The surface this binder covers is a helical stretch of the target, together with neighboring strands, loops and the end of the chain. The target is the UPF0102 protein DCZ12_08750 from a Gammaproteobacteria bacterium, and the binder is a nanobody. All structures and binding effects described here are inferred by computation, not observed in experiments.

Target sequence: MLKAKTTTIGKQAEKVALHYLTQQGLTLESQNFHSRWGEIDLIMRDHNATLIFVEVRSRKKSRYGNAASSVNITKQQKLIKTALVYLQKFKSPPNTRFDVIAIDHHTGDDLNAHIQWIQNAFESQG

Starting nanobody: QVQLVETGGGLVQPGGSLRLSCTASGFTSSMGVTTWYRQAPGKQRELVAVIFSANNEANYTDSVRGRFTISRDNTKNMVYLQMNSLKPEDTAVYYCNVFGKGSWGQGTQVTVSS

Modelled complex:
Amino acid sequence: MLKAKTTTIGKQAEKVALHYLTQQGLTLESQNFHSRWGEIDLIMRDHNATLIFVEVRSRKKSRYGNAASSVNITKQQKLIKTALVYLQKFKSPPNTRFDVIAIDHHTGDDLNAHIQWIQNAFESQG
Amino acid sequence: QVQLVETGGGLVQPGGSLRLSCTASGFTSSMGVTTWYRQAPGKQRELVAVIFSANNEANYTDSVRGRFTISRDNTKNMVYLQMNSLKPEDTAVYYCNVFGKGSWGQGTQVTVSS
């Protein structure tokens, strides 16, 4: 069964985000991980073995918001709970964080031209 | 680096109660998103409960819902797990963790014995 996030534009945005993060030195560990609370788009790992859970957002540019807008608290909590399910399998828990890849675009734009990588997007207030 | 210590475990009869405590050092703010996991002998670690400091939202695995309550002390960096109506299947080592910034402690043993 396909999720709403598997639209053609959503698939393109995830591919762009994965390529971008790989170019930044991260390694893909898992993709589209599901739990009863939600789905995590990308799970990446850096050179220090930190697990980085990634929400990919893609939005057509408008004056009412952009892809870099904060993920609401309800969505953040669903994503964190899904990450906690993923973490059950580790005997020694890795360090973790949540990042957002935000892609703002116009029709026909190259998605790579408008990428923002927002690190620690969910825990800015500690 | 956050240092975590779990306390409050022990031996209890079925139907009994225990309160576990999770204390932390090295935080400059709240304990963020704090979880309790448990691990029974020969089994994988299981998520038990989570509390989000932002809104005190709490969630539980189905097997403990209605019996366990996770809470936090806003004046201290402390998180608790109140365990009521304990069953033999709750026997495990219980660990707390803070998402993203914590390390595991040694855990605290809970044994529910008929």

Residues are numbered sequentially along each chain, without an antibody numbering scheme. Each step makes substitutions in the nanobody and is compared with the working design, the best one so far.

## Step 1: positions 50 and 52

What happens with Val50Ile and Phe52Ser in CDR2? Val50 rests against the target's Lys81 and Leu84, and Phe52 against its Gln77, Ile80 and Lys81.

The variant is predicted to bind far more weakly, so the starting design stays. Ile50 keeps the same partners, but Ser52 has no stable contact. Losing the ring's broad nonpolar face is a likely cause, though the two substitutions are not separated.

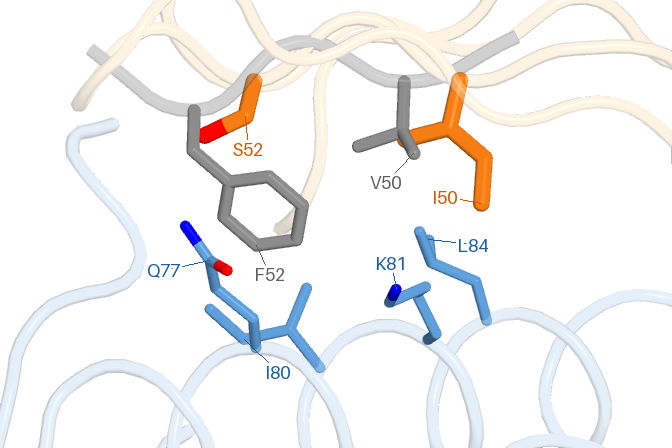
Val50Ile and Phe52Ser beside Gln77, Ile80, Lys81 and Leu84, with old side chains gray, new ones orange and target residues blue. Dashes in these pictures mark polar contacts in a single prediction; the text goes by what most predictions agree on, which may be fewer bonds.

## Step 2: positions 30 and 54

Ser30 in CDR1 only grazes the target's Gly126, and Ala54 in CDR2 only grazes its Ile73. How do Ser30Leu and Ala54Leu fare?

Together they are predicted to bind more tightly, and both enter the working design. Leu30 finds no lasting partner, while Leu54 packs against Ile73 and the binder's Tyr60 backbone gains a hydrogen bond to the target's Arg36. The pairing of leucine with isoleucine plausibly helps, but neither substitution is tested alone.

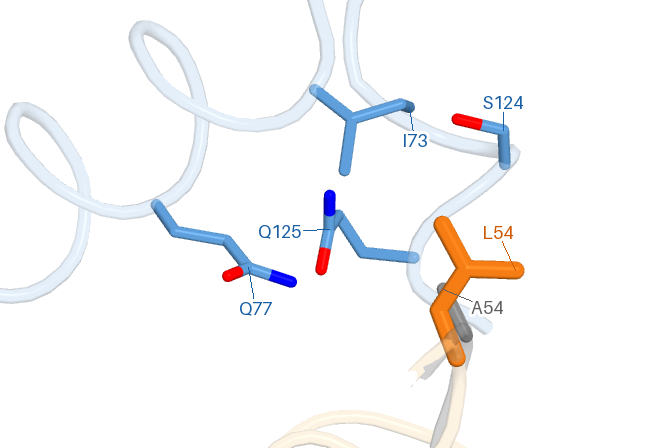
Ala54Leu with the target's Ile73, Gln77, Ser124 and Gln125.

## Step 3: position 99

Phe99 in CDR3 lies against the target's Phe53, Ile80, Ala83, Leu84, Leu87 and Phe98. What does Phe99Thr do?

Predicted binding is much worse, and Phe99 stays. Threonine only brushes Ile80, Leu84 and Phe98, and the binder's Asn59 loses its hydrogen bond to the target's Lys81. A small, partly polar side chain probably leaves this hydrophobic pocket underfilled.

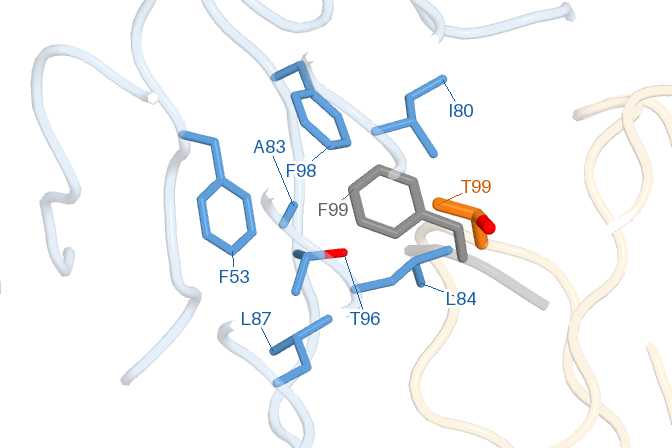
Phe99Thr among the target's Phe53, Ile80, Ala83, Leu84, Leu87 and Phe98.

## Step 4: position 55

Asn55 in CDR2 hydrogen-bonds to the target's Gln77. What follows from Asn55Val?

This variant is expected to bind far more weakly and is dropped. Valine cannot make that side-chain bond and scarcely reaches the target's Ile73 and Gln77. The binder's Leu54 also comes off Ile73, suggesting that the asparagine helps hold the loop in place.

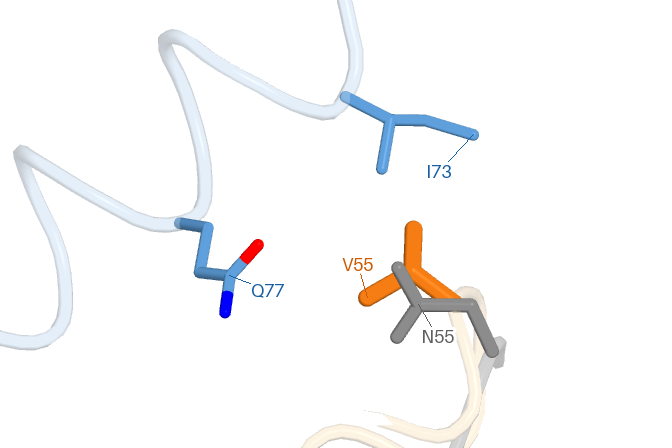
Asn55Val near the target's Ile73 and Gln77.

## Step 5: position 54

How does Leu54Met change things, given that Leu54 packs against the target's Ile73?

It is predicted to bind worse, so leucine remains. Methionine keeps Ile73 and also reaches the target's Gln125, so the contacts do not explain the loss. Its more flexible chain may cost more to hold still.

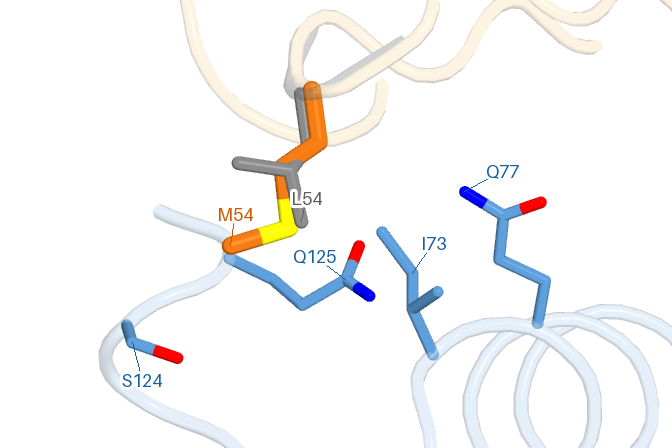
Leu54Met with the target's Ile73, Gln77, Ser124 and Gln125.

## Step 6: position 52

The ring of Phe52 spans the target's Gln77, Ile80 and Lys81. What is the effect of Phe52Leu?

Much weaker binding is predicted, and the ring is kept. Leucine retains only Gln77. In the binder's framework, Tyr37 loses its hold on the target's Leu84 and Gln88, and Leu47 loses its backbone hydrogen bond to Gln88. Hydrophobicity alone seems insufficient here; the flat ring may help seat the whole nanobody.

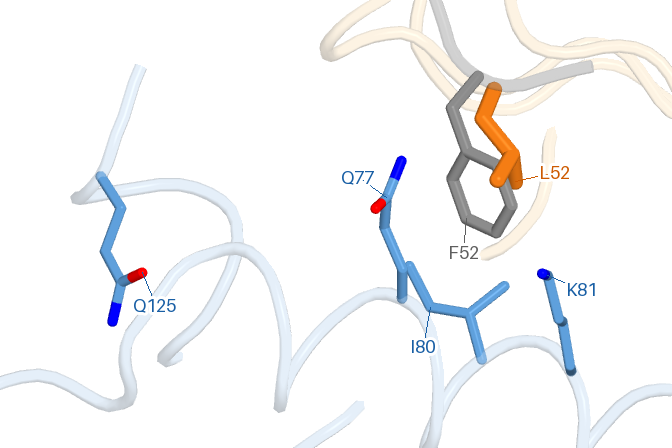
Phe52Leu beside the target's Gln77, Ile80, Lys81 and Gln125.

## Step 7: positions 32 and 99

Gly32 in CDR1 lightly touches the target's Gln125 and Gly126, while Phe99 sits in the hydrophobic pocket. What comes of Gly32Thr with Phe99Met?

The pair is predicted to bind far worse and is set aside. Thr32 grazes only Gly126. Met99 keeps the target's Ile80, Leu84 and Phe98 but loses Phe53, Ala83 and Leu87. A slender chain probably fills the pocket less well than a ring, although Thr32 may share the blame.

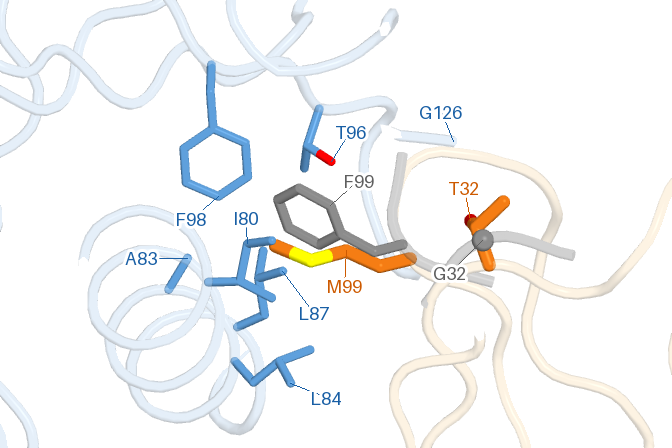
Phe99Met and Gly32Thr with the target's Ile80, Ala83, Leu84, Leu87, Phe98 and Gly126.

## Step 8: positions 57 and 97

In the working design, Glu57 in CDR2 forms a salt bridge with the target's Lys81, and Asn97 in CDR3 just reaches its Pro93. What do Glu57Asp and Asn97Arg bring?

They are predicted to bind much more weakly, and neither is kept. Asp57 preserves the salt bridge, and Arg97 still only skims Pro93. However, the binder's Tyr37 loses its hydrogen bond to the target's Leu84 backbone, and Phe99 loses the target's Phe53 and Leu87. The pose may shift, but which substitution is responsible is unclear.

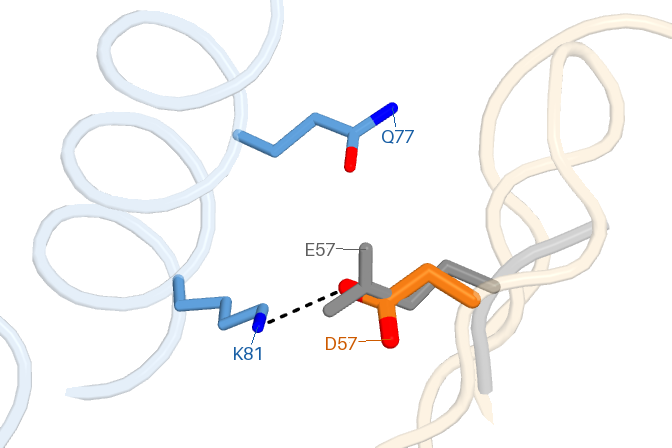
Glu57Asp near the target's Gln77 and Lys81.

## Step 9: position 32

Gly32 has only glancing contact with the target's Gln125 and Gly126. How does Gly32Asn compare?

The prediction is weaker binding, so glycine stays. Asn32 packs against Gly126, but the binder's Phe99 loses the target's Phe53. Adding a side chain here may disturb the fit in the pocket, which would also agree with the threonine variant.

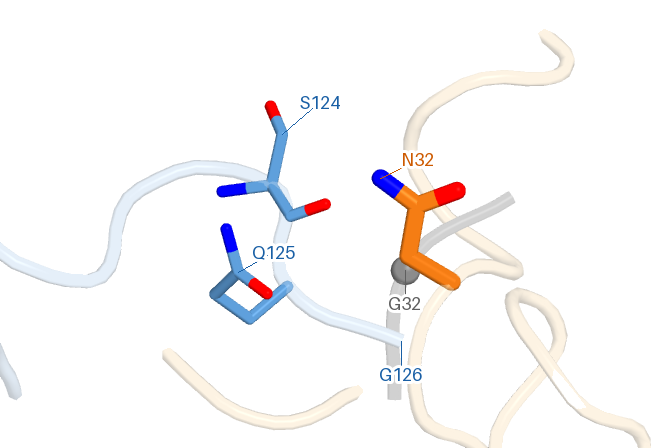
Gly32Asn beside the target's Ser124, Gln125 and Gly126.

## Step 10: positions 54 and 57

Leu54 packs against the target's Ile73, and Glu57 pairs with its Lys81. Where do Leu54Ala and Glu57Asp lead?

This combination is predicted to bind worse and is not adopted. Ala54 hardly reaches Ile73, and Asp57 now lacks the salt bridge, merely brushing the target's Gln77. The result fits a useful role for Leu54, but either shortened side chain could contribute.

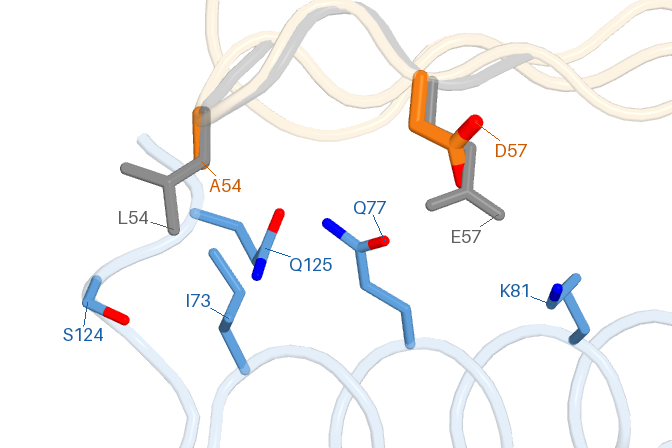
Leu54Ala and Glu57Asp with the target's Ile73, Gln77 and Lys81.

## Step 11: positions 99 and 102

What about Phe99Leu with Gly102Asn, both in CDR3? Phe99 occupies the pocket, and Gly102 grazes the target's Asn95.

The variant is expected to bind more weakly, leaving the working design unchanged. Leu99 meets the target's Ile80, Phe98 and Ser124 but gives up Phe53, Ala83, Leu84 and Leu87. Asn102 only skims the target's Pro93, Pro94 and Asn95. Incomplete pocket filling is again plausible, though not isolated.

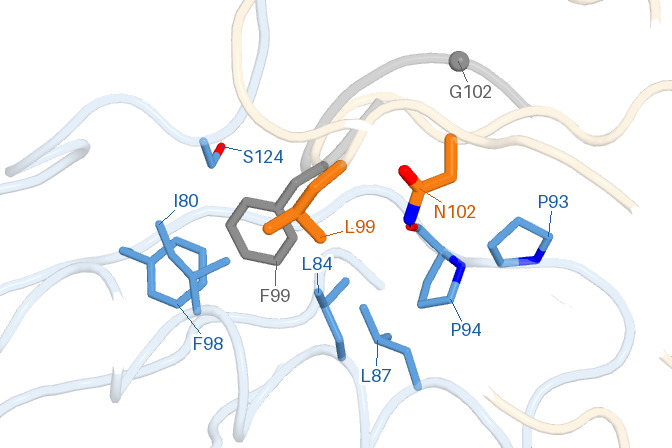
Phe99Leu and Gly102Asn with the target's Ile80, Leu84, Leu87, Pro93, Pro94, Phe98 and Ser124.

## Step 12: position 52

With Phe52 lying across the target's Gln77, Ile80 and Lys81, what does Phe52Ile do?

It is predicted to bind far worse and is discarded. The complex cannot be modelled with confidence, so no new contacts can be assigned. Like leucine, isoleucine may lack the breadth to replace the ring.

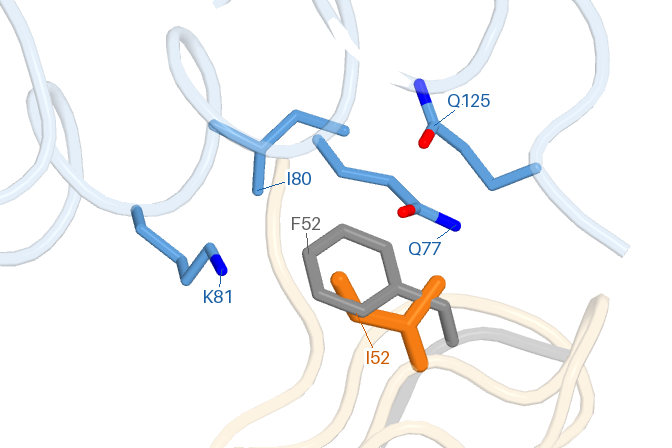
Phe52Ile near the target's Gln77, Ile80, Lys81 and Gln125.

## Step 13: positions 52 and 59

Asn59 in CDR2 hydrogen-bonds to and packs against the target's Lys81, which Phe52 also touches. What happens when Phe52Ile comes with Asn59Asp?

Binding is again predicted to be much weaker, and both are left behind. Asp59 forms a salt bridge with Lys81 and both hydrogen-bonds to and packs against the target's Trp37. Ile52 touches the target's Gln77 and Lys81, but Ile52 and Phe99 both miss its Ile80. The new polar contacts apparently cannot make up for the lost ring.

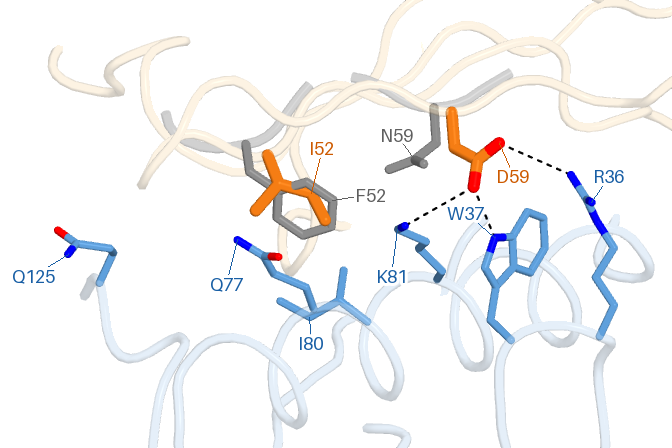
Phe52Ile and Asn59Asp with the target's Arg36, Trp37, Gln77, Ile80 and Lys81.

## Step 14: position 59

Asn59 has a hydrogen bond to the target's Lys81. How does Asn59Lys fare?

Far worse binding is predicted, so asparagine remains. No reliable arrangement of the complex emerges. The substitution replaces a hydrogen-bond acceptor with a long, positive side chain that Lys81 would probably repel.

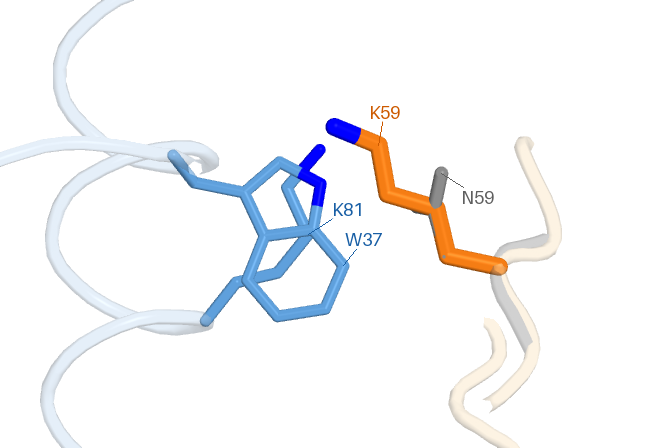
Asn59Lys, laid onto the earlier design's pose, near the target's Trp37 and Lys81.

## Step 15: positions 52 and 59

Phe52 and Asn59 both contact the target's Lys81, with Phe52 also covering its Gln77 and Ile80. What results from Phe52Gln and Asn59Gln?

The double variant is predicted to bind much more weakly and goes no further. Its placement on the target is uncertain, and the effects of removing the ring and lengthening the amide cannot be told apart.

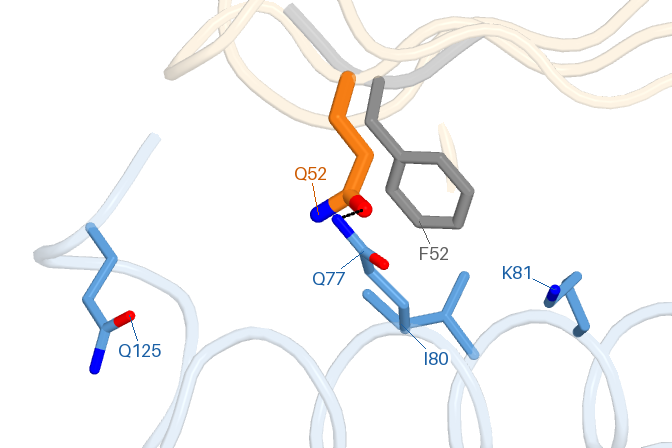
Phe52Gln near the target's Gln77, Ile80, Lys81 and Gln125.

## Step 16: position 52

What does Phe52Gln do alone, at the contact with the target's Gln77, Ile80 and Lys81?

It too is predicted to bind far worse, again without a trustworthy pose, and Phe52 stays. A flexible polar chain is presumably a poor cover for Ile80. Because this substitution suffices for a large loss, the previous step says little about Gln59.

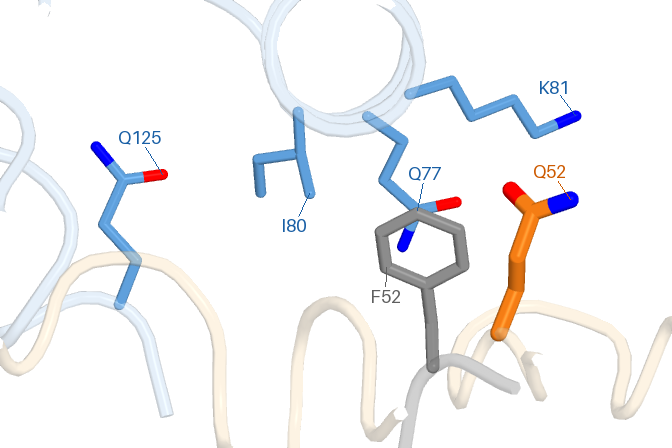
Phe52Gln as a single substitution, with the target's Gln77, Ile80, Lys81 and Gln125.

## Step 17: position 99

Phe99 contacts the target's Phe53, Ile80, Ala83, Leu84, Leu87 and Phe98. What is the effect of Phe99Trp?

The variant is predicted to bind more tightly and becomes the working design. Trp99 gives up Leu87, keeps the other partners and adds the target's Thr96 and Arg97. The binder's Val33 also gains packing against the target's Gln125. The larger aromatic surface probably fills the pocket more fully, consistent with the losses in the threonine, methionine and leucine variants.

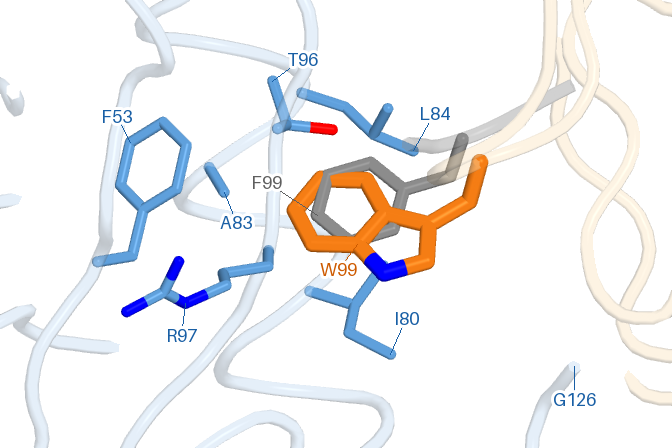
Phe99Trp among the target's Phe53, Ile80, Ala83, Leu84, Thr96 and Arg97.

## Step 18: positions 35 and 59

Thr35 in CDR1 now only brushes the target's Leu84, while Asn59 hydrogen-bonds to its Lys81. How do Thr35Ser and Asn59Leu compare?

Much weaker binding is expected, and neither is carried forward. Ser35 still grazes Leu84, Leu59 packs against Lys81 without the hydrogen bond, and the binder's Val33 loses the target's Gln125. The missing bond is a reasonable suspect, but Ser35 cannot be ruled out.

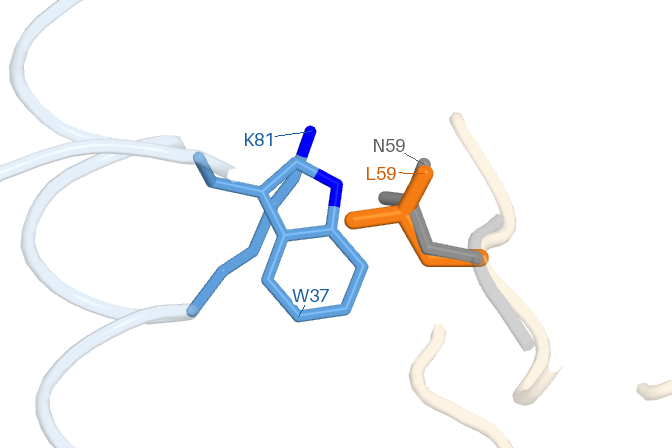
Asn59Leu beside the target's Trp37 and Lys81.

## Step 19: position 50

Val50 sits against the target's Lys81 and Leu84. What happens with Val50Tyr?

It is predicted to bind far more weakly, so valine stays. Tyr50 keeps both partners, and the binder gains a Glu57 salt bridge to Lys81 and Trp99 packing against the target's Leu87. Yet its Tyr37 loses the target's Leu84 and Gln88, and its Val33 loses the target's Gln125. The bulky ring probably pushes neighboring parts of the interface apart.

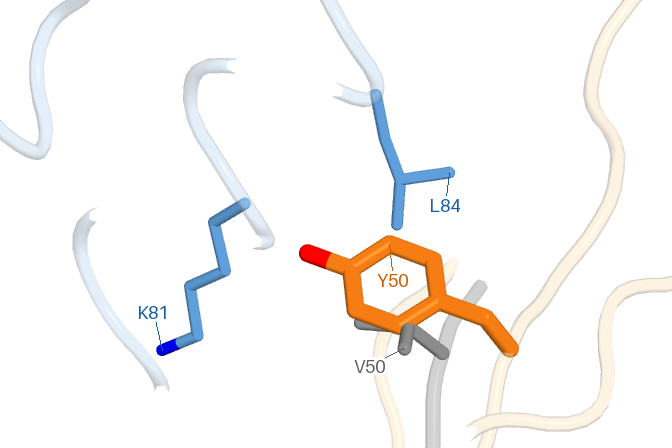
Val50Tyr against the target's Lys81 and Leu84.

## What this target wants

The best design carries Ser30Leu, Ala54Leu and Phe99Trp. It is predicted to bind far better than the starting nanobody, and its interface is modelled with confidence.

Final nanobody: QVQLVETGGGLVQPGGSLRLSCTASGFTSLMGVTTWYRQAPGKQRELVAVIFSLNNEANYTDSVRGRFTISRDNTKNMVYLQMNSLKPEDTAVYYCNVWGKGSWGQGTQVTVSS

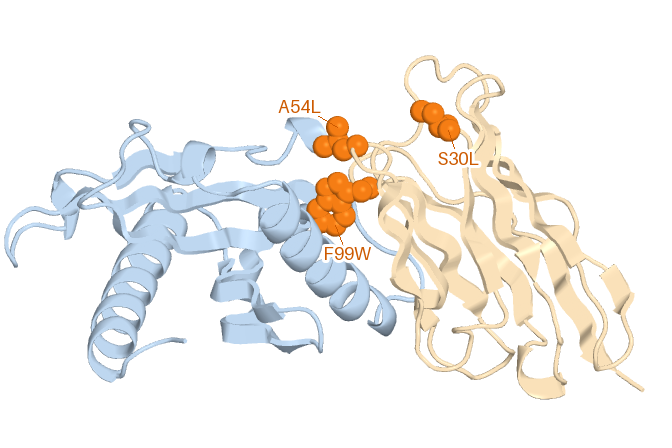
The whole final complex, with the target pale blue, the binder pale orange and side chains that differ from the start as orange spheres.

The predictions favor two aromatic anchors on the binder: tryptophan at 99, in the pocket around the target's Phe53, Ile80, Leu84 and Phe98, and phenylalanine at 52, across its Gln77, Ile80 and Lys81. Around these, they favor leucine at 54 against the target's Ile73, compact valine at 50, glycine at 32, and asparagines at 55 and 59 to hydrogen-bond with the target's Gln77 and Lys81. The binder's framework also contributes, with Tyr37 and Leu47 holding the target's Leu84 and Gln88.

The predictions argue against nonaromatic side chains at either anchor, a bulky ring at 50, a positive charge at 59 facing Lys81, and trading the asparagines' hydrogen bonds for nonpolar side chains. They also discourage adding a local contact at the expense of pocket packing or the framework's hold on the helix.